# Side chains at the interface of a minibinder and a bacterial acetyltransferase

Our target is a bacterial acetyltransferase, or possibly one domain of it. The site takes in the strands at the beginning of its chain, along with neighbouring loops and helices.

Here is the target: MLVADRDGAIVGYVCYGPTPMTEGTYDLYWIASDPQVRGQGVGASLVSGMEGDLRRQKARIIRVETSATEAYGPTRGFYASMKYNEEARIRDFYKVGDDLIILTKRV

And here is our starting minibinder, 72 residues long: QSPFVVFEVRRSKDLTDRDYESLNRTSAKHHRETGEPMVLFLPESREGQLPADLEAVRREGIRDVRVLILPN

Every structure and binding outcome we discuss is predicted by computation, and none is measured.

At the outset, the binder's first strand pairs with the target's opening strand, from M1 to D5. The binder's first helix lies across target I10 and Y13 and reaches the loop around target D34. Its second and third strands face target M1, Y13, C15 and W30. We make each substitution on the best design so far, which we call the incumbent, and compare the two.

## Design 1: D19Q

If we introduce D19Q, the predicted verdict for binding is improvement. Binder D19, in the first helix, holds its negative charge close to another, the target's D5. Glutamine removes that charge and rests against target I10. Relief of repulsion is a plausible reason, although other contacts change too, including a new hydrogen bond from binder S27 to target Y13. We carry D19Q forward.

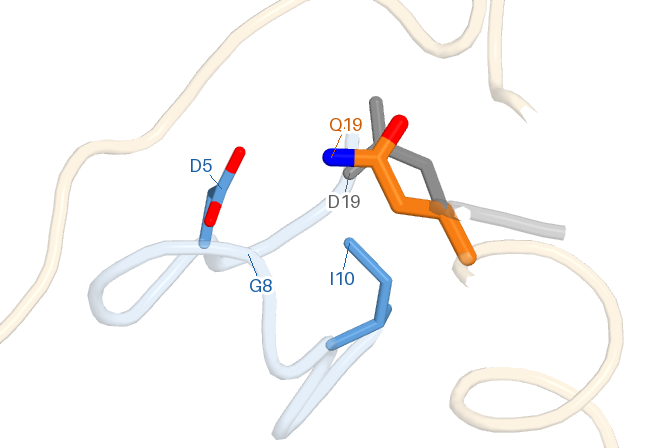
D19Q beside target D5, G8 and I10, with the old side chain in gray, the new one in orange and the target's residues in blue. In every panel, a dashed line is a polar contact in that particular model; a bond that most other predictions lack is treated as absent in the text.

## Design 2: F41Q

Against the target, the F41Q variant is predicted to perform far worse than the incumbent. From the binder's second strand, F41 lays its ring against target M1, Y13 and C15. Glutamine reaches only M1, and binder L70 loses touch with that methionine. A polar amide seems a poor cover for this largely hydrophobic patch, so phenylalanine stays.

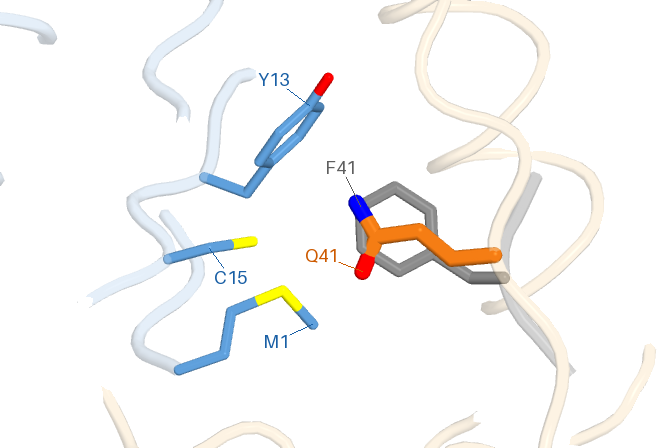
F41Q with target M1, Y13 and C15.

## Design 3: E36I

The computed binding call for E36I is a loss. E36 sits in a binder loop and just grazes target Y72, while isoleucine finds no lasting partner. So small a contact hardly explains the result. Perhaps a branched, hydrophobic side chain suits this loop poorly. We keep glutamate.

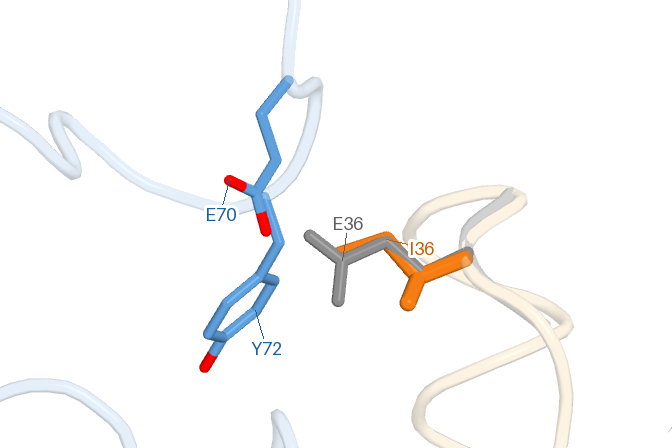
E36I near target E70 and Y72.

## Design 4: F7Y

Following F7Y, the modelled complex shows impaired binding. F7, on the binder's first strand, nestles against target R6, V42 and S45. Tyrosine keeps that packing and adds hydrogen bonds to target S45 and the backbone of Q40, G41 and V42. Meanwhile, binder K29 loses its hydrogen bond to target Q36.

Why would added hydrogen bonds fail to help? The contacts don't settle it, but polar groups must shed water to pair up, and the new bonds may not repay that cost. The incumbent stands.

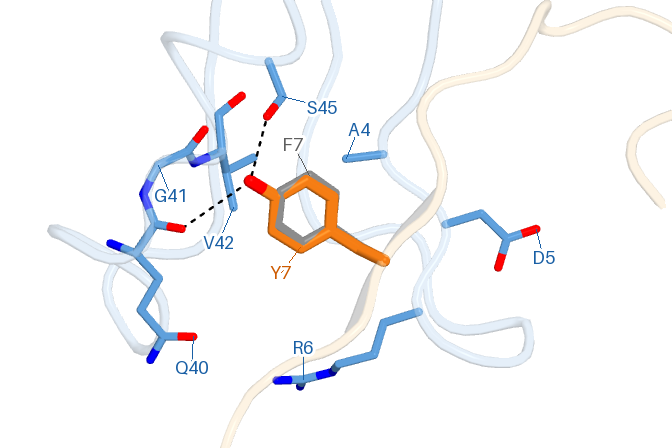
F7Y among target R6, Q40, G41, V42 and S45.

## Design 5: H30E

H30E appears, in the prediction, to impair binding severely. At this position in the binder's first helix, histidine and glutamate both touch target A32. The losses are nearby: binder T26 leaves target S33, and binder S27 gives up its packing and hydrogen bond with target Y13. Gains elsewhere, such as a hydrogen bond from binder Q19 to target D5, evidently don't compensate. One possibility is that an added negative charge unsettles a helix lying near target D34. We keep histidine.

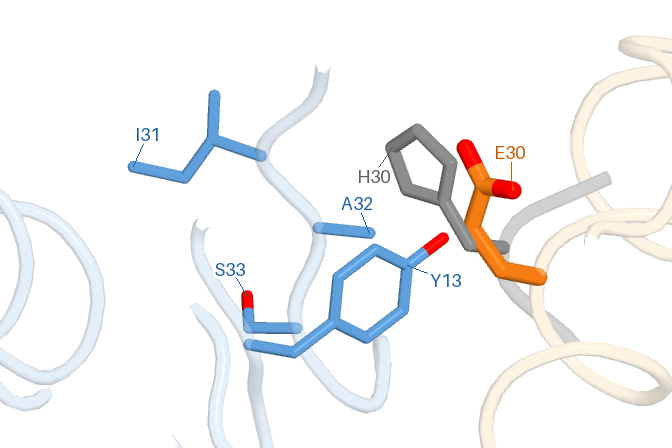
H30E with target Y13, I31, A32 and S33.

## Design 6: F41M

With F41M introduced, the expected verdict for binding is impairment. Methionine preserves this second-strand position's contacts with target M1 and Y13 but misses C15, and binder L23 slips off target M1. The penalty is smaller than with glutamine. That suggests hydrophobic character does part of the job, with the breadth of the ring doing the rest. F41 remains.

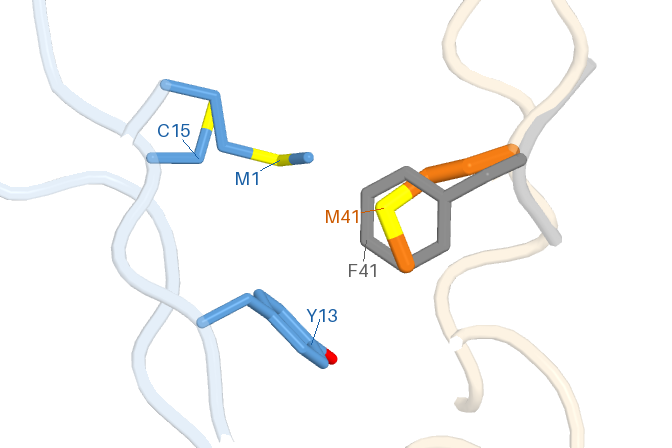
F41M facing target M1, Y13 and C15.

## Design 7: L70K

The L70K variant is predicted to perform on par with the incumbent. Leucine, on the binder's third strand, touches target M1, whereas lysine makes no persistent contact with the target. That bit of packing therefore looks dispensable, but with nothing gained, L70 stays.

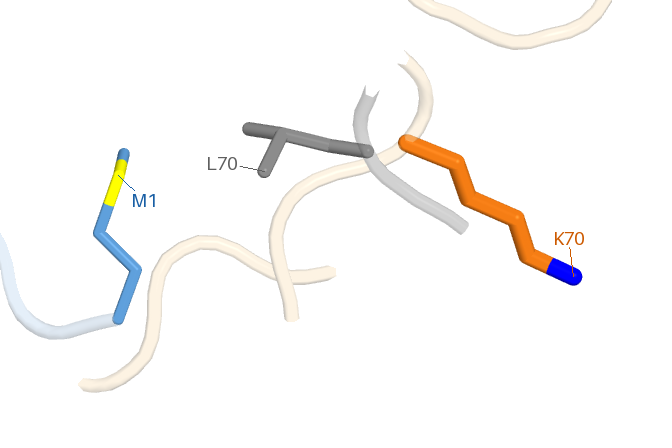
L70K alongside target M1.

## Design 8: Q19L

For Q19L, the computed binding call is a large loss. Leucine keeps the helix's contact with target I10 and adds G8, while binder L15 picks up target V3. Those contacts offer no explanation for the drop. Taking aspartate, glutamine and leucine together, we might infer that this spot near target D5 prefers a side chain that is polar without being negative. We retain Q19.

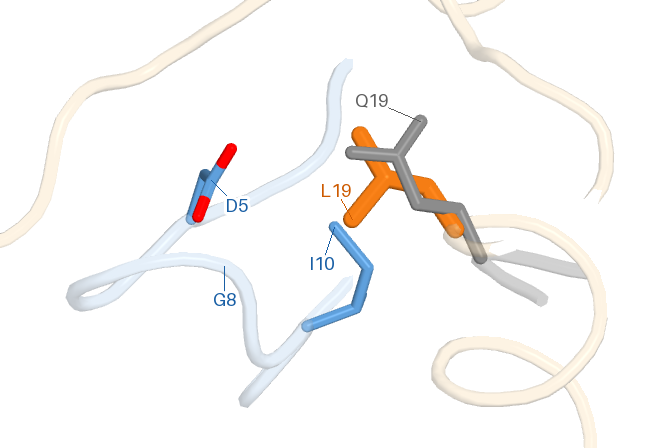
Q19L with target D5, G8 and I10.

## Design 9: E36D

Following E36D, predicted binding is essentially unchanged. The shorter acid turns the loop's glancing contact with target Y72 into a hydrogen bond. Elsewhere, binder V39 gains target Y13, and binder L23 loses target M1. Since either acid serves and isoleucine does worse, polarity may matter more here than a particular bond. The incumbent holds.

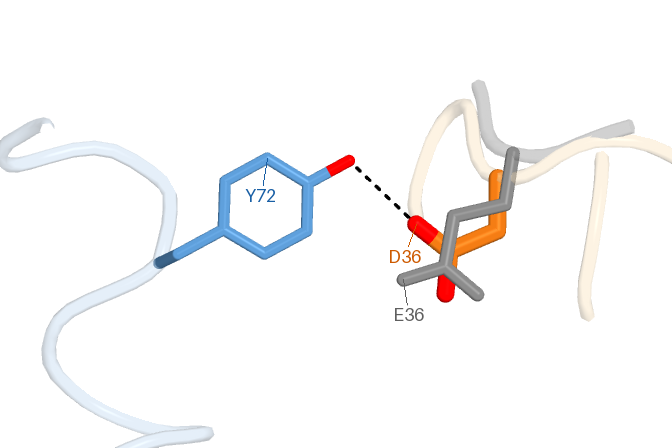
E36D next to target Y72.

## Design 10: F7R

F7R appears to improve modelled binding to the target. Where phenylalanine sits against target R6, V42 and S45, arginine forms a salt bridge with target D5, lies against V3 and shares a backbone hydrogen bond with it.

Notice that those are different partners: the pose shifts. Binder E8 loses its backbone pairing with target D5, and binder V9 leaves target L2 and S45. Binder F4 moves onto target R6 and V42, and binder S2 also reaches R6. In effect, the first strand slides into a new register. The benefit may come from matching the charge of D5 while another phenylalanine fills the vacated patch. D19Q/F7R becomes the incumbent.

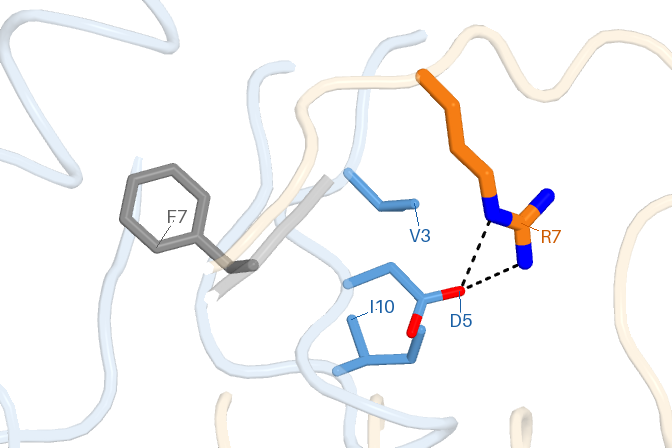
F7R with target V3, D5 and I10, the old binder overlaid on the new pose.

## Design 11: H30Y

If we introduce H30Y, the predicted verdict is no real change in binding. Tyrosine leans from the helix onto target A32 just as histidine does, and binder E36 gains a hydrogen bond to target Y72. There seems to be room for the larger ring, but it finds no new partner. We stay with D19Q/F7R.

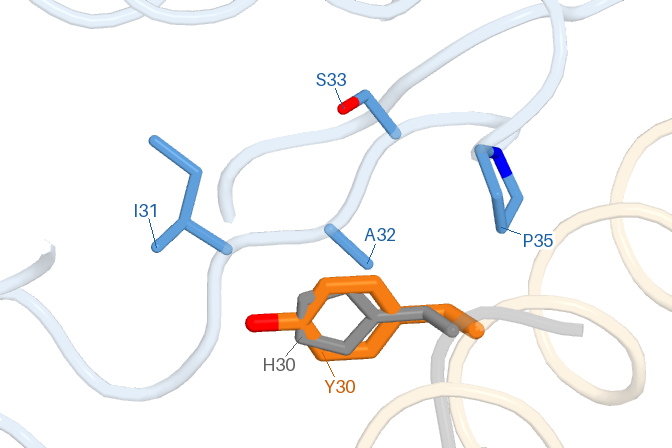
H30Y near target I31, A32, S33 and P35.

## Design 12: L68Y

Against the target, L68Y is computed to perform about as well as the incumbent. L68, on the binder's third strand, contacts target C15 and W30. Tyrosine keeps both and extends to target M1. Leucine may already supply the useful packing here, and we leave it in place.

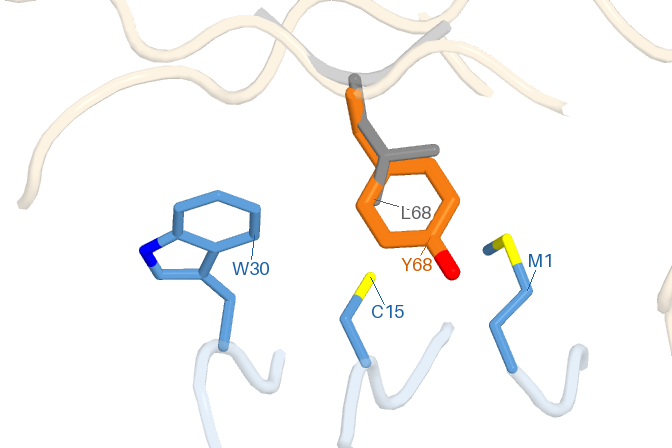
L68Y with target M1, C15 and W30.

## Design 13: H30N

The predicted binding call for H30N is no appreciable change. Asparagine maintains the helix's contact with target A32, so a ring seems unnecessary. With both tyrosine and asparagine tolerated, charge becomes a likelier explanation for the glutamate result, though that comparison precedes the shift in pose. H30 stays.

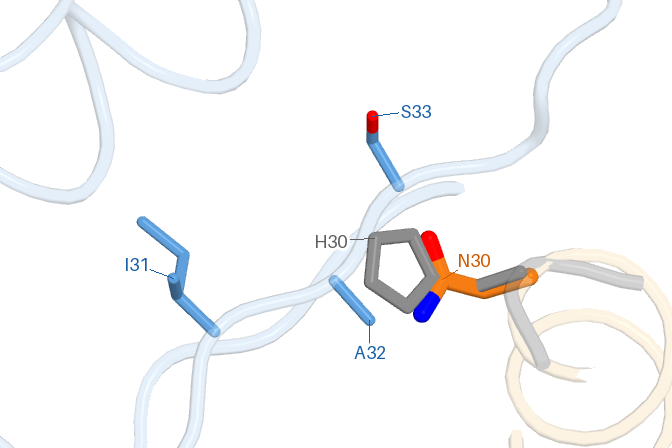
H30N beside target I31, A32 and S33.

## Design 14: V39S

Following V39S, the modelled complex binds about as before. Valine, on the binder's second strand, rests against target Y13 and W30. Serine exchanges that packing for a hydrogen bond to Y13, while binder S27 loses its hold on Y13 and binder L68 leaves target C15. The new bond may offset the losses, or those contacts may contribute little. We keep valine.

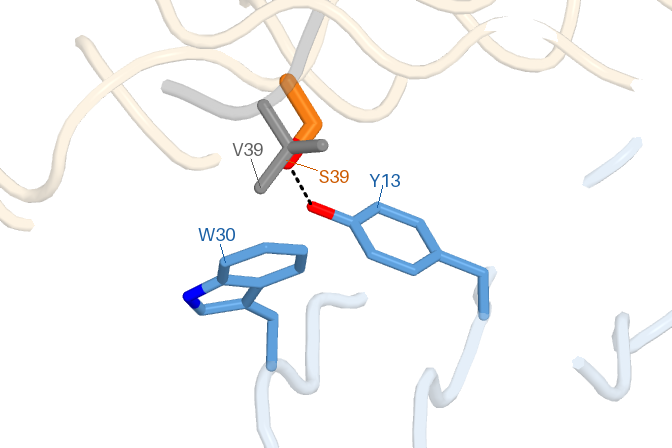
V39S with target Y13 and W30.

## Design 15: E8K

E8K appears to have little effect on predicted binding. On the binder's first strand, E8 touches target L2 and sits near the similarly charged D53. Lysine keeps the L2 contact and makes a salt bridge with D53. That sounds attractive, and the contacts don't tell us why it brings no gain. Water may screen this pair of charges. The substitution is not carried forward.

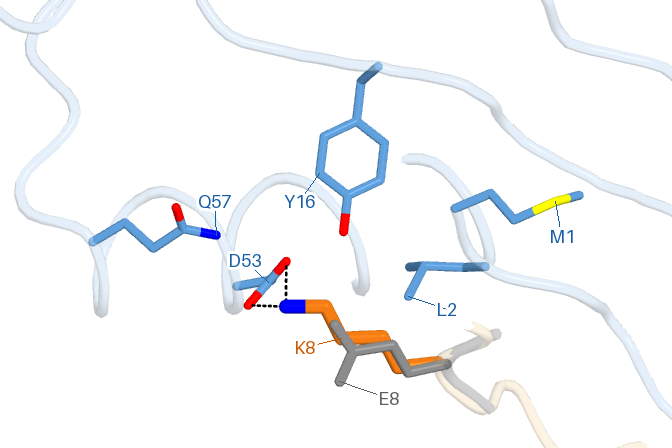
E8K among target M1, L2, Y16, D53 and Q57.

## Design 16: L68W

With L68W introduced, the expected verdict for binding is much the same as for the incumbent. Tryptophan retains leucine's contacts with target C15 and W30 and also reaches target Y29. As with tyrosine, extra bulk on the third strand seems to be accommodated without being rewarded. L68 remains.

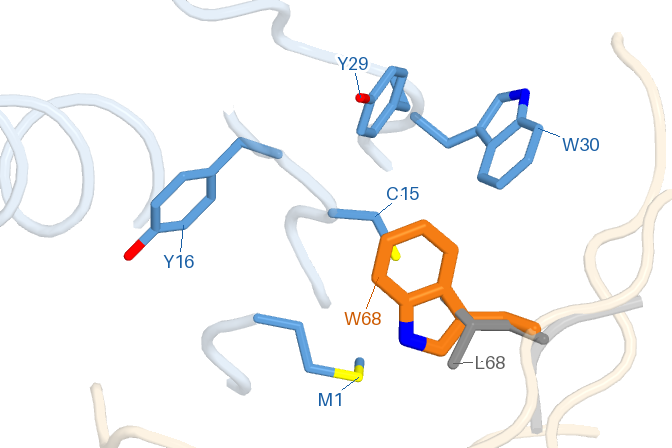
L68W with target M1, C15, Y16, Y29 and W30.

## D19Q/F7R and what this target wants

Our best design overall is D19Q/F7R. It is predicted to bind far better than the starting design, and its interface is modelled with confidence.

Here is its sequence: QSPFVVREVRRSKDLTDRQYESLNRTSAKHHRETGEPMVLFLPESREGQLPADLEAVRREGIRDVRVLILPN

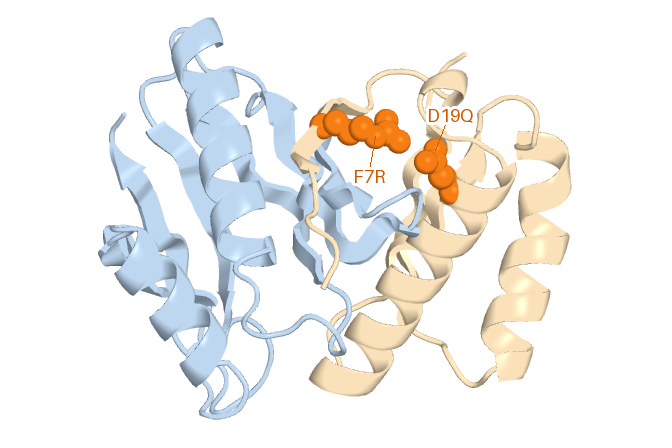
The whole final complex, with the target in pale blue, the binder in pale orange and the D19Q/F7R side chains as orange spheres.

So what do the predictions favor? They favor a binder strand paired with the target's opening strand, through the backbones of binder V5, R7 and V9. Arginine at position 7 meets target D5, while binder F4 covers target R6, V42 and S45. Nearby, binder position 19 does best with neutral, polar glutamine against target I10.

Along the helix, binder S22 and T26 hydrogen-bond to the backbone of target I10, and binder K29 pairs with target D34, although no substitution tests these directly. Binder position 30 accepts histidine, tyrosine or asparagine against target A32. On the second strand, the predictions clearly favor phenylalanine at 41, spanning target M1, Y13 and C15. The substitutions tried at binder positions 8, 39, 68 and 70 make little difference.

As for what to avoid in the binder, the predictions argue against aspartate or leucine at 19, glutamate at 30, isoleucine in place of an acid at 36, tyrosine at 7, and glutamine or methionine at 41. An added contact alone is no promise of improvement. What they favor is compatible charge around target D5 and an aromatic ring over the hydrophobic patch around target Y13.